Student: The target is a GST N-terminal domain-containing protein from Streptomyces.

Target sequence: MSHTVLPRTPLPRTGPAPAPRGRIGAGFSPVPHRYHLYLRAGCPRSRRITGALAELGLARAVTATVLGADPRAADHGALRLAYEATGHHFDGALTVPALVDTWSGRVVSDHTPDILDDLRFLAAHPAFRTGS

Starting binder: DKEEIKELIEYIIEAFKFLIKPIRIFLAAEIYRRSSGSSSEYSHKKYEHYSGFARKRIKNIANSLKYLIEQLIKLLKKEA

The two are predicted to dock like this:
Amino acid sequence: MSHTVLPRTPLPRTGPAPAPRGRIGAGFSPVPHRYHLYLRAGCPRSRRITGALAELGLARAVTATVLGADPRAADHGALRLAYEATGHHFDGALTVPALVDTWSGRVVSDHTPDILDDLRFLAAHPAFRTGS
Amino acid sequence: DKEEIKELIEYIIEAFKFLIKPIRIFLAAEIYRRSSGSSSEYSHKKYEHYSGFARKRIKNIANSLKYLIEQLIKLLKKEA
Repeated sequence: MSHTVLPRTPLPRTGPAPAPRGRIGAGFSPVPHRYHLYLRAGCPRSRRITGALAELGLARAVTATVLGADPRAADHGALRLAYEATGHHFDGALTVPALVDTWSGRVVSDHTPDILDDLRFLAAHPAFRTGS
Repeated sequence: DKEEIKELIEYIIEAFKFLIKPIRIFLAAEIYRRSSGSSSEYSHKKYEHYSGFARKRIKNIANSLKYLIEQLIKLLKKEA
């Protein structure tokens, strides 16, 4: 029996929420050393992101963690808290790749195409380059 | 270039504003640890967890501030 009352709660701070679709440059300032990536080995999307970091010269400005198998490890806990701060809860495996804002402790996005575009935006932004 | 300098100053101010919460969390966790002593192993593990995350946020913001201040100085020398 799957009787579910569709919640008409006006404030979905907790419980199921849409996937985070934040963007660097739209509420998240394009600042080096601010963002952290959570990735997984053997994940094609994670490989695309690590490739992009290398190509864009961002490896020192954007840090990354490759999650292991142990869900009780500190790195898993950190990502889980970042999702919870964004209103997203998981019973099991965490969605990766994920871009986290280390200043606010919130997930920016777990949508790989947006993450790739935001890394490109960050690399091209004047704050990373010489001005003028 | 004035726009870049203004932008860097705004990011620096923003970074300082973001320091408040993790410092509060870290201090609250330290006060709890000192007040509770070793009241329970569970409470001790929770304190270490939150304190560790707060310290990491502070470290990340500090790294960002270092970079932003260095870039601001570079631009100010270029304008001189």

Tutor: All structures and outcomes here are computed predictions, with no laboratory measurement behind them.

Student: Does putting leucine in place of the binder's His49 and serine in place of its Asn63 strengthen binding?

Tutor: No, predicted binding stays about the same. Both sit on the binder's second helix. His49 only grazes target Leu81, and leucine finds no steady partner. Serine loosens the contact Asn63 has with target His33, apparently at little cost. The starting design remains the current lead.

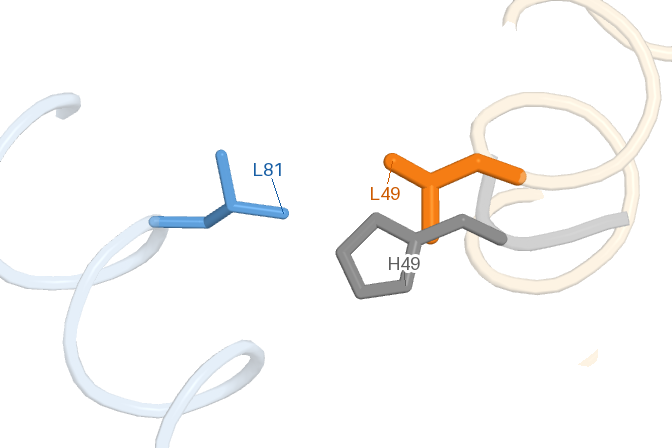
Leucine in place of binder His49 near target Leu81, with the old side chain gray, the new one orange and the target blue. The close-ups each come from a single predicted structure, whose polar contacts are dashed; the discussion ignores those that don't recur across predictions.

Student: Is aspartate in place of His49, with serine in place of Tyr67, bad news for binding?

Tutor: No, good news: predicted binding rises, and this mutant becomes the current lead. Asp49 has no steady contact. Tyr67 lies against target Pro32, His33 and Phe128, while serine keeps only Pro32. Binder Ser64 loses a hydrogen bond to the target His33 backbone, but binder Gln71 gains one to the target Ala127 backbone. Removing the ring may let the helix settle differently, though neither substitution can be credited alone.

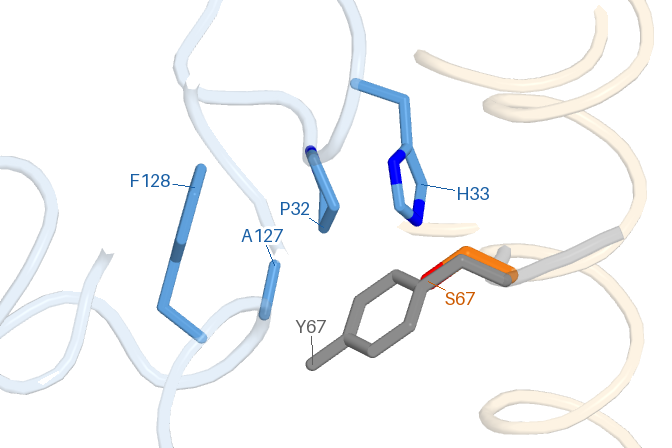
Serine in place of Tyr67, with target Pro32, His33, Ala127 and Phe128.

Student: Claim: arginine in place of His44, with threonine in place of Gln71, beats the current lead. Agree?

Tutor: Disagree; the prediction is about equal, so neither is kept. Position 44 has no steady contact either way. The shorter threonine loses the hydrogen bond to target Ala127, but binder Leu8 now meets that residue, perhaps compensating.

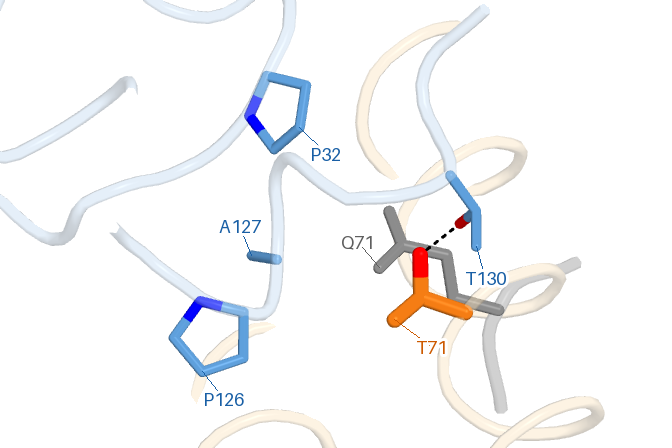
Threonine in place of Gln71, with target Pro126, Ala127 and Thr130.

Student: Do isoleucine in place of Phe53 and tryptophan in place of Ile61 improve binding?

Tutor: No, modelled binding is much the same, and the current lead stays. Isoleucine keeps Phe53's contact with target Ala78 but loses Leu81. Trp61 rests against target Trp103, as Ile61 does, and nearby binder residues gain hydrogen bonds to the target backbone. Both positions remain hydrophobic, which may explain the tolerance.

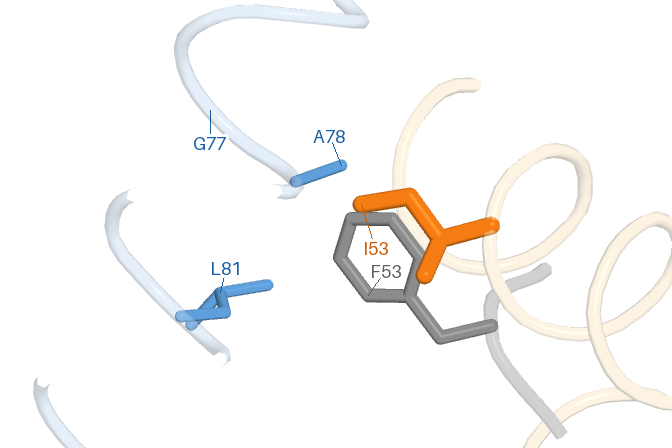
Isoleucine in place of Phe53, with target Gly77, Ala78 and Leu81.

Student: Does binding suffer with valine in place of Ile61 and arginine in place of Leu68?

Tutor: Yes, predicted binding is far worse, and the pair is dropped. Ile61 and Leu68 cover target Trp103 and Val31 respectively, but the mutant has no reliable placement from which to read new contacts. Shrinking one hydrophobic side chain and giving the other a charge plausibly spoils this nonpolar patch.

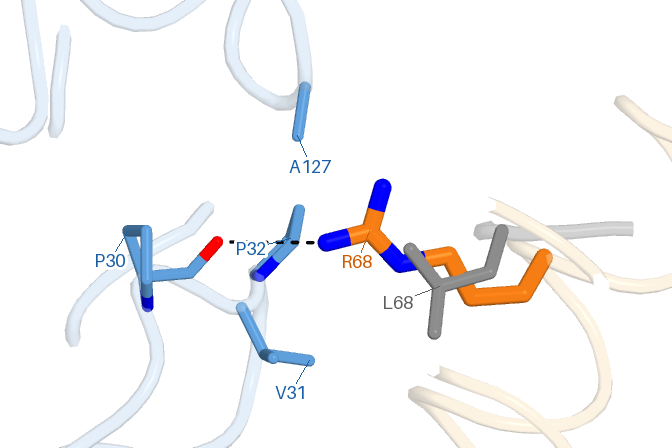
Arginine in place of Leu68, with target Pro30, Val31 and Pro32.

Student: Suppose I say glutamine in place of Glu14, with methionine in place of Ser64, makes a better binder.

Tutor: I disagree; it is predicted to bind far worse, with no dependable docking. Glu14, on the first helix, forms a salt bridge with target Arg34 and a hydrogen bond with Ser29. Ser64 hydrogen-bonds to target Trp103 and the Pro32 backbone. Glutamine lacks the charge and methionine the hydroxyl, so either could be responsible.

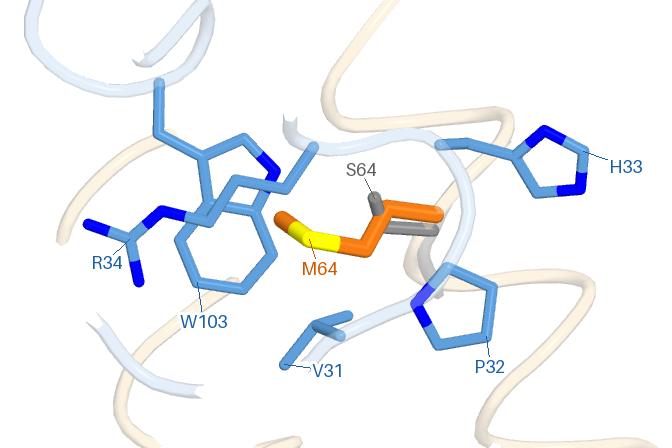
Methionine in place of Ser64, laid onto the earlier design's pose, with target Pro32, His33, Arg34 and Trp103.

Student: Do tyrosine in place of Ser64 and phenylalanine in place of Leu68 tighten binding?

Tutor: No, expected binding falls sharply, and the mutant's position on the target is uncertain. Tyrosine has a hydroxyl, but at the end of a large ring, probably too far out to replace serine's bonds. Phenylalanine adds further bulk where Leu68 meets target Val31.

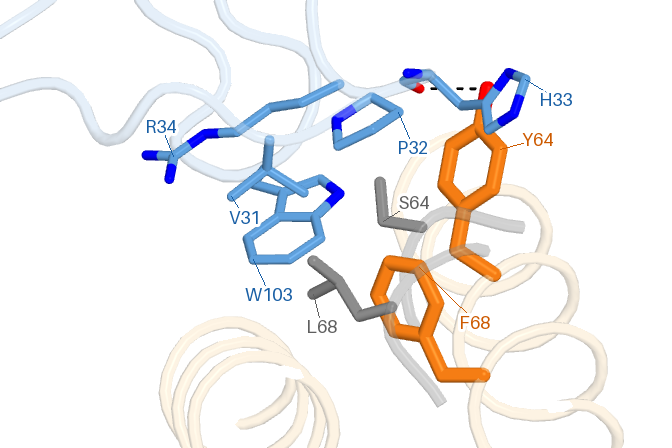
Tyrosine in place of Ser64 and phenylalanine in place of Leu68, with target Val31, Pro32 and Trp103.

Student: Is arginine in place of Glu14, with leucine in place of Arg57, a setback?

Tutor: Yes, predicted binding weakens, so the current lead stands. Arg14 keeps the hydrogen bond to target Ser29, but a positive side chain cannot maintain the salt bridge to target Arg34. Leu57 touches target Trp103 without Arg57's hydrogen bond to its backbone. Binder Phe53 also loses target Ala78 and Leu81. Any of these losses could contribute.

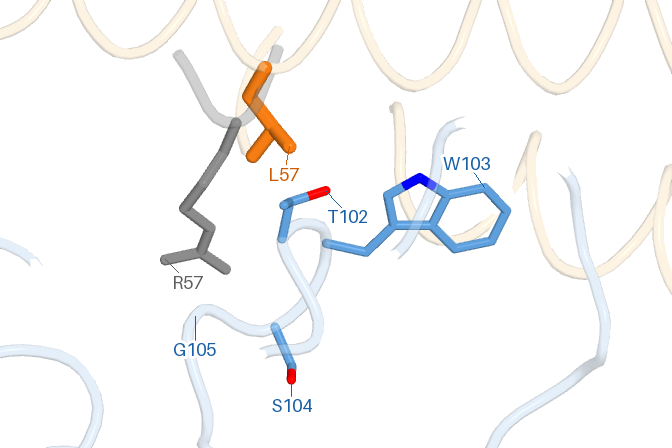
Leucine in place of Arg57, with target Thr102, Trp103, Ser104 and Gly105.

Student: Claim: phenylalanine in place of Ser64, with leucine in place of Glu70, binds better. Agree?

Tutor: Disagree; the prediction is far worse, with no trustworthy arrangement of the complex. Glu70 has no steady target contact to lose, so suspicion falls on position 64. Every bulky replacement there has fared badly, though always alongside another substitution. The space beside target Pro32 and Trp103 seems to need something small.

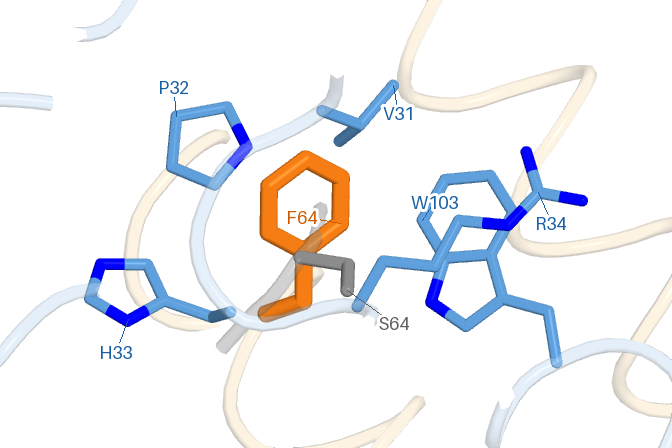
Phenylalanine in place of Ser64, with target Pro32, His33, Arg34 and Trp103.

Student: Do lysine in place of Ile61 and phenylalanine in place of Leu68 strengthen binding?

Tutor: No, computed binding is far weaker. Lys61 still touches target Trp103, and Phe68 reaches target Pro32 as well as Val31, so the contacts alone don't explain it. Burying lysine's charge may be costly, or the ring may fit poorly. The current lead keeps Ile61 and Leu68.

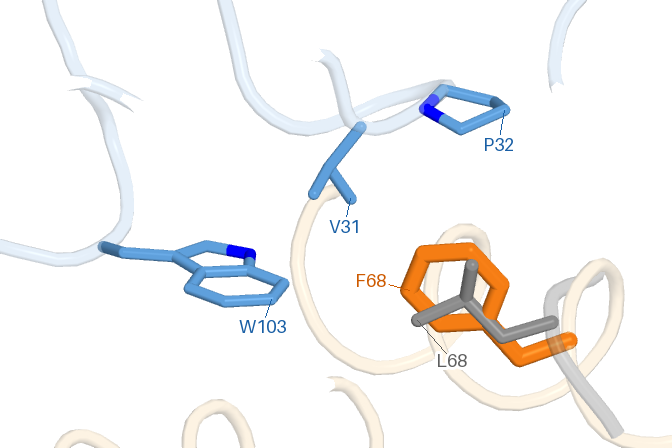
Phenylalanine in place of Leu68, with target Val31, Pro32 and Trp103.

Student: Is there harm in glutamine in place of Glu7 and methionine in place of Ala28?

Tutor: No, the prediction is neutral, and neither is kept. In the current lead, Glu7 only brushes target His125, and glutamine has no steady contact. Position 28 has none before or after, so little appears to be at stake.

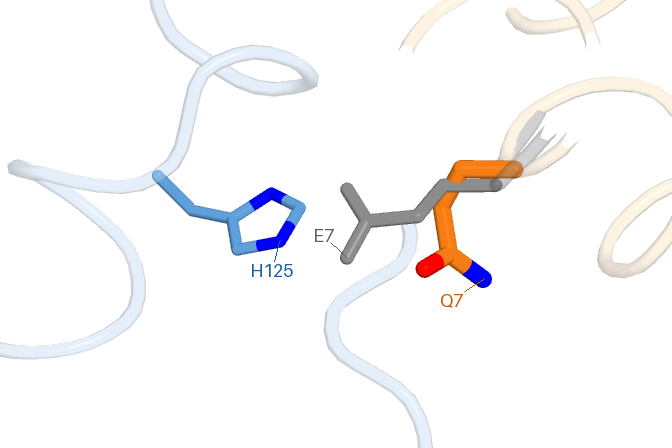
Glutamine in place of Glu7, with target His125.

Student: I propose that lysine in place of both Tyr50 and Ser67 gives a better binder. Agree?

Tutor: Agree, it is predicted to bind better and becomes the current lead. Lys50 gives up tyrosine's faint contact with target Leu81. Lys67 lies against target His33, where serine meets Pro32. On the first helix, binder Glu4 gains target Ala127 and Thr130, and binder Glu7 gains Pro126, while some contacts elsewhere disappear. The benefit may come from this redistribution, with neither lysine singled out.

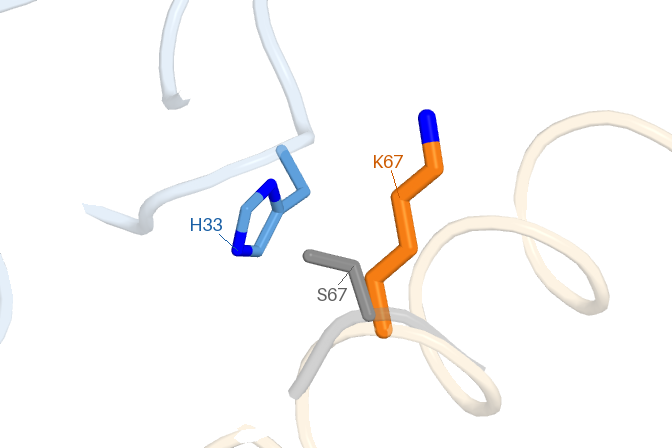
Lysine in place of Ser67 beside target His33, with the old binder laid onto the new pose.

Student: Does isoleucine in place of Glu3, with alanine in place of Arg57, help binding?

Tutor: No, predicted binding gets weaker, and both are dropped. Ile3 retains little of Glu3's contact with target Pro126. Alanine loses Arg57's contact with target Ser104 and its hydrogen bond to the Trp103 backbone. Both mutants lacking this arginine do worse, suggesting that its reach and hydrogen bonding matter, although each carries another substitution.

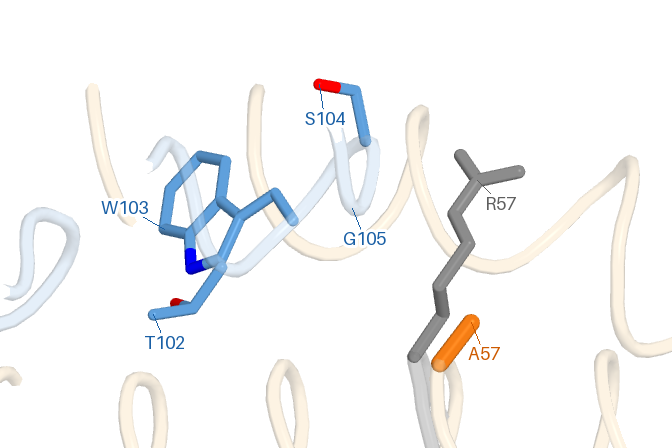
Alanine in place of Arg57, with target Thr102, Trp103, Ser104 and Gly105.

Student: Are glutamine in place of Glu7 and serine in place of Gln71 bad news?

Tutor: No, expected binding hardly moves, and the current lead stays. Gln7 trades target Pro126 and Ala127 for His125. Serine gives up Gln71's hydrogen bonds to target His33, Thr130 and the Ala127 backbone, while binder Tyr11 gains one to His125. As with threonine, shortening position 71 is tolerated, so its bonds look dispensable.

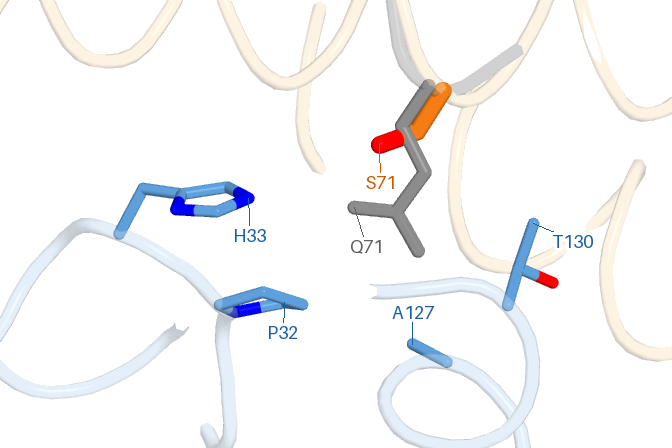
Serine in place of Gln71, with target His33, Ala127 and Thr130.

Student: Claim: phenylalanine in place of Lys56, with serine in place of Lys67, beats the current lead. Agree?

Tutor: Agree, modelled binding improves, making this the current lead. Lys56 only skims target Ala78, whereas phenylalanine lies against target His36 and Thr102. The restored Ser67 only lightly touches target Pro32 and His33. The binder shifts, with its Lys45 hydrogen-bonding to the target Arg72 backbone and its Glu4 losing contacts around target Ala127. A ring covering those side chains plausibly helps, but its effect is not isolated.

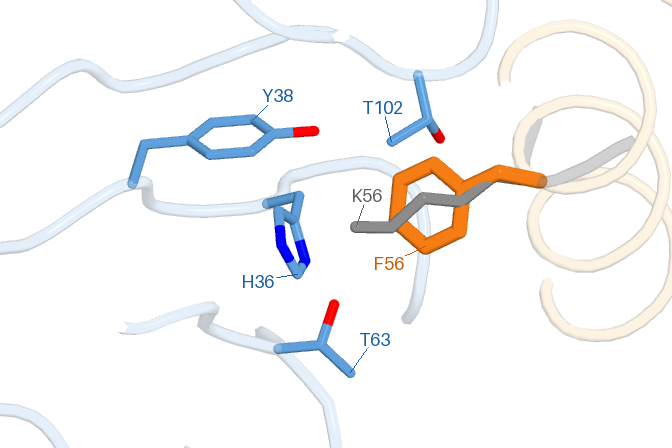
Phenylalanine in place of Lys56, with target His36, Tyr38, Thr63 and Thr102 and the old binder laid onto the new pose.

Student: Do arginine in place of Glu4 and alanine in place of Ser51 strengthen binding?

Tutor: No, predicted binding is about level, so neither is kept. Arg4 lies against target Pro126 and Ala127, where glutamate only grazes Pro126, and position 51 has no steady contact either way. Extra contact at this edge seems to add little.

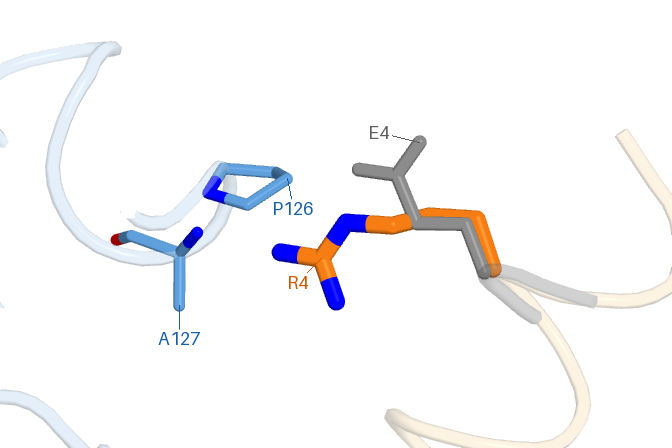
Arginine in place of Glu4, with target Pro126 and Ala127.

Student: Does binding suffer with aspartate in place of Tyr11 and leucine in place of Arg55?

Tutor: No, the computed outcome is neutral, and the current lead stays. Tyr11 spans target Ser29, Pro30 and Val31, while aspartate keeps only Val31, and binder Glu14 loses its hydrogen bond to Ser29. Position 55 has no steady contact in either form. The contacts don't explain why these losses cost so little.

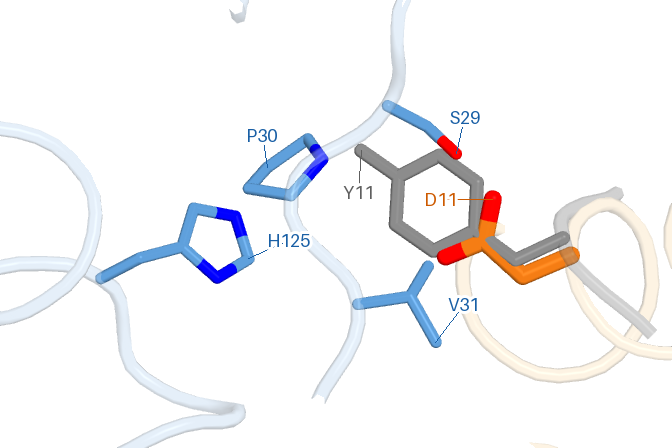
Aspartate in place of Tyr11, with target Ser29, Pro30, Val31 and His125.

Student: Which design is best overall?

Tutor: The current lead, carrying Asp49, Lys50, Phe56 and Ser67. It is predicted to bind far better than the starting design, with a confidently modelled interface.

Final binder: DKEEIKELIEYIIEAFKFLIKPIRIFLAAEIYRRSSGSSSEYSHKKYEDKSGFARFRIKNIANSLKSLIEQLIKLLKKEA

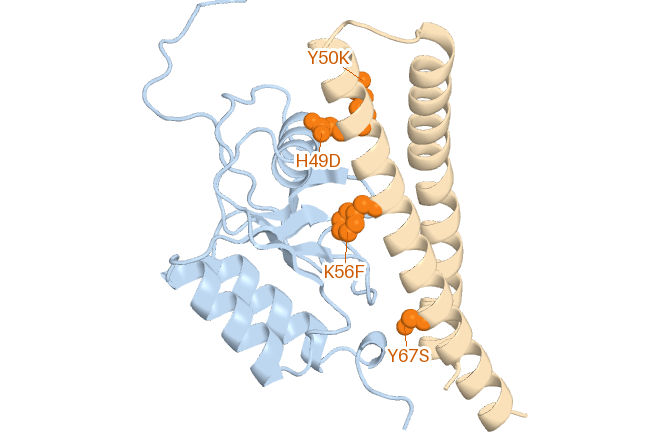
The whole final complex, with the target pale blue, the binder pale orange and side chains that differ from the start as orange spheres.

Student: What does this target want from a binder?

Tutor: The predictions favor a hydrophobic cover for target Trp103, supplied by binder Ala15, Phe18 and Ile61, with Leu68 against target Val31. Beside these, they favor a small hydrogen-bonding serine at binder position 64, a negative Glu14 facing target Arg34, and a long Arg57 reaching the backbone of target Thr102 and Trp103.

Along the second helix, the best design places Phe56 against target His36 and Thr102, and hydrophobic Phe53 against target Ala78, Leu81 and Ala82. Binder Lys46 forms a salt bridge with target Glu84, while Asp49 and Lys50 now touch target Gly77 and Leu81. Binder positions 4, 7, 11 and 71 appear forgiving.

The predictions argue against bulk at binder position 64, lysine at 61, arginine or phenylalanine at 68, and loss of Glu14's charge or Arg57's reach. Because the substitutions come in pairs, each of these preferences is an inference.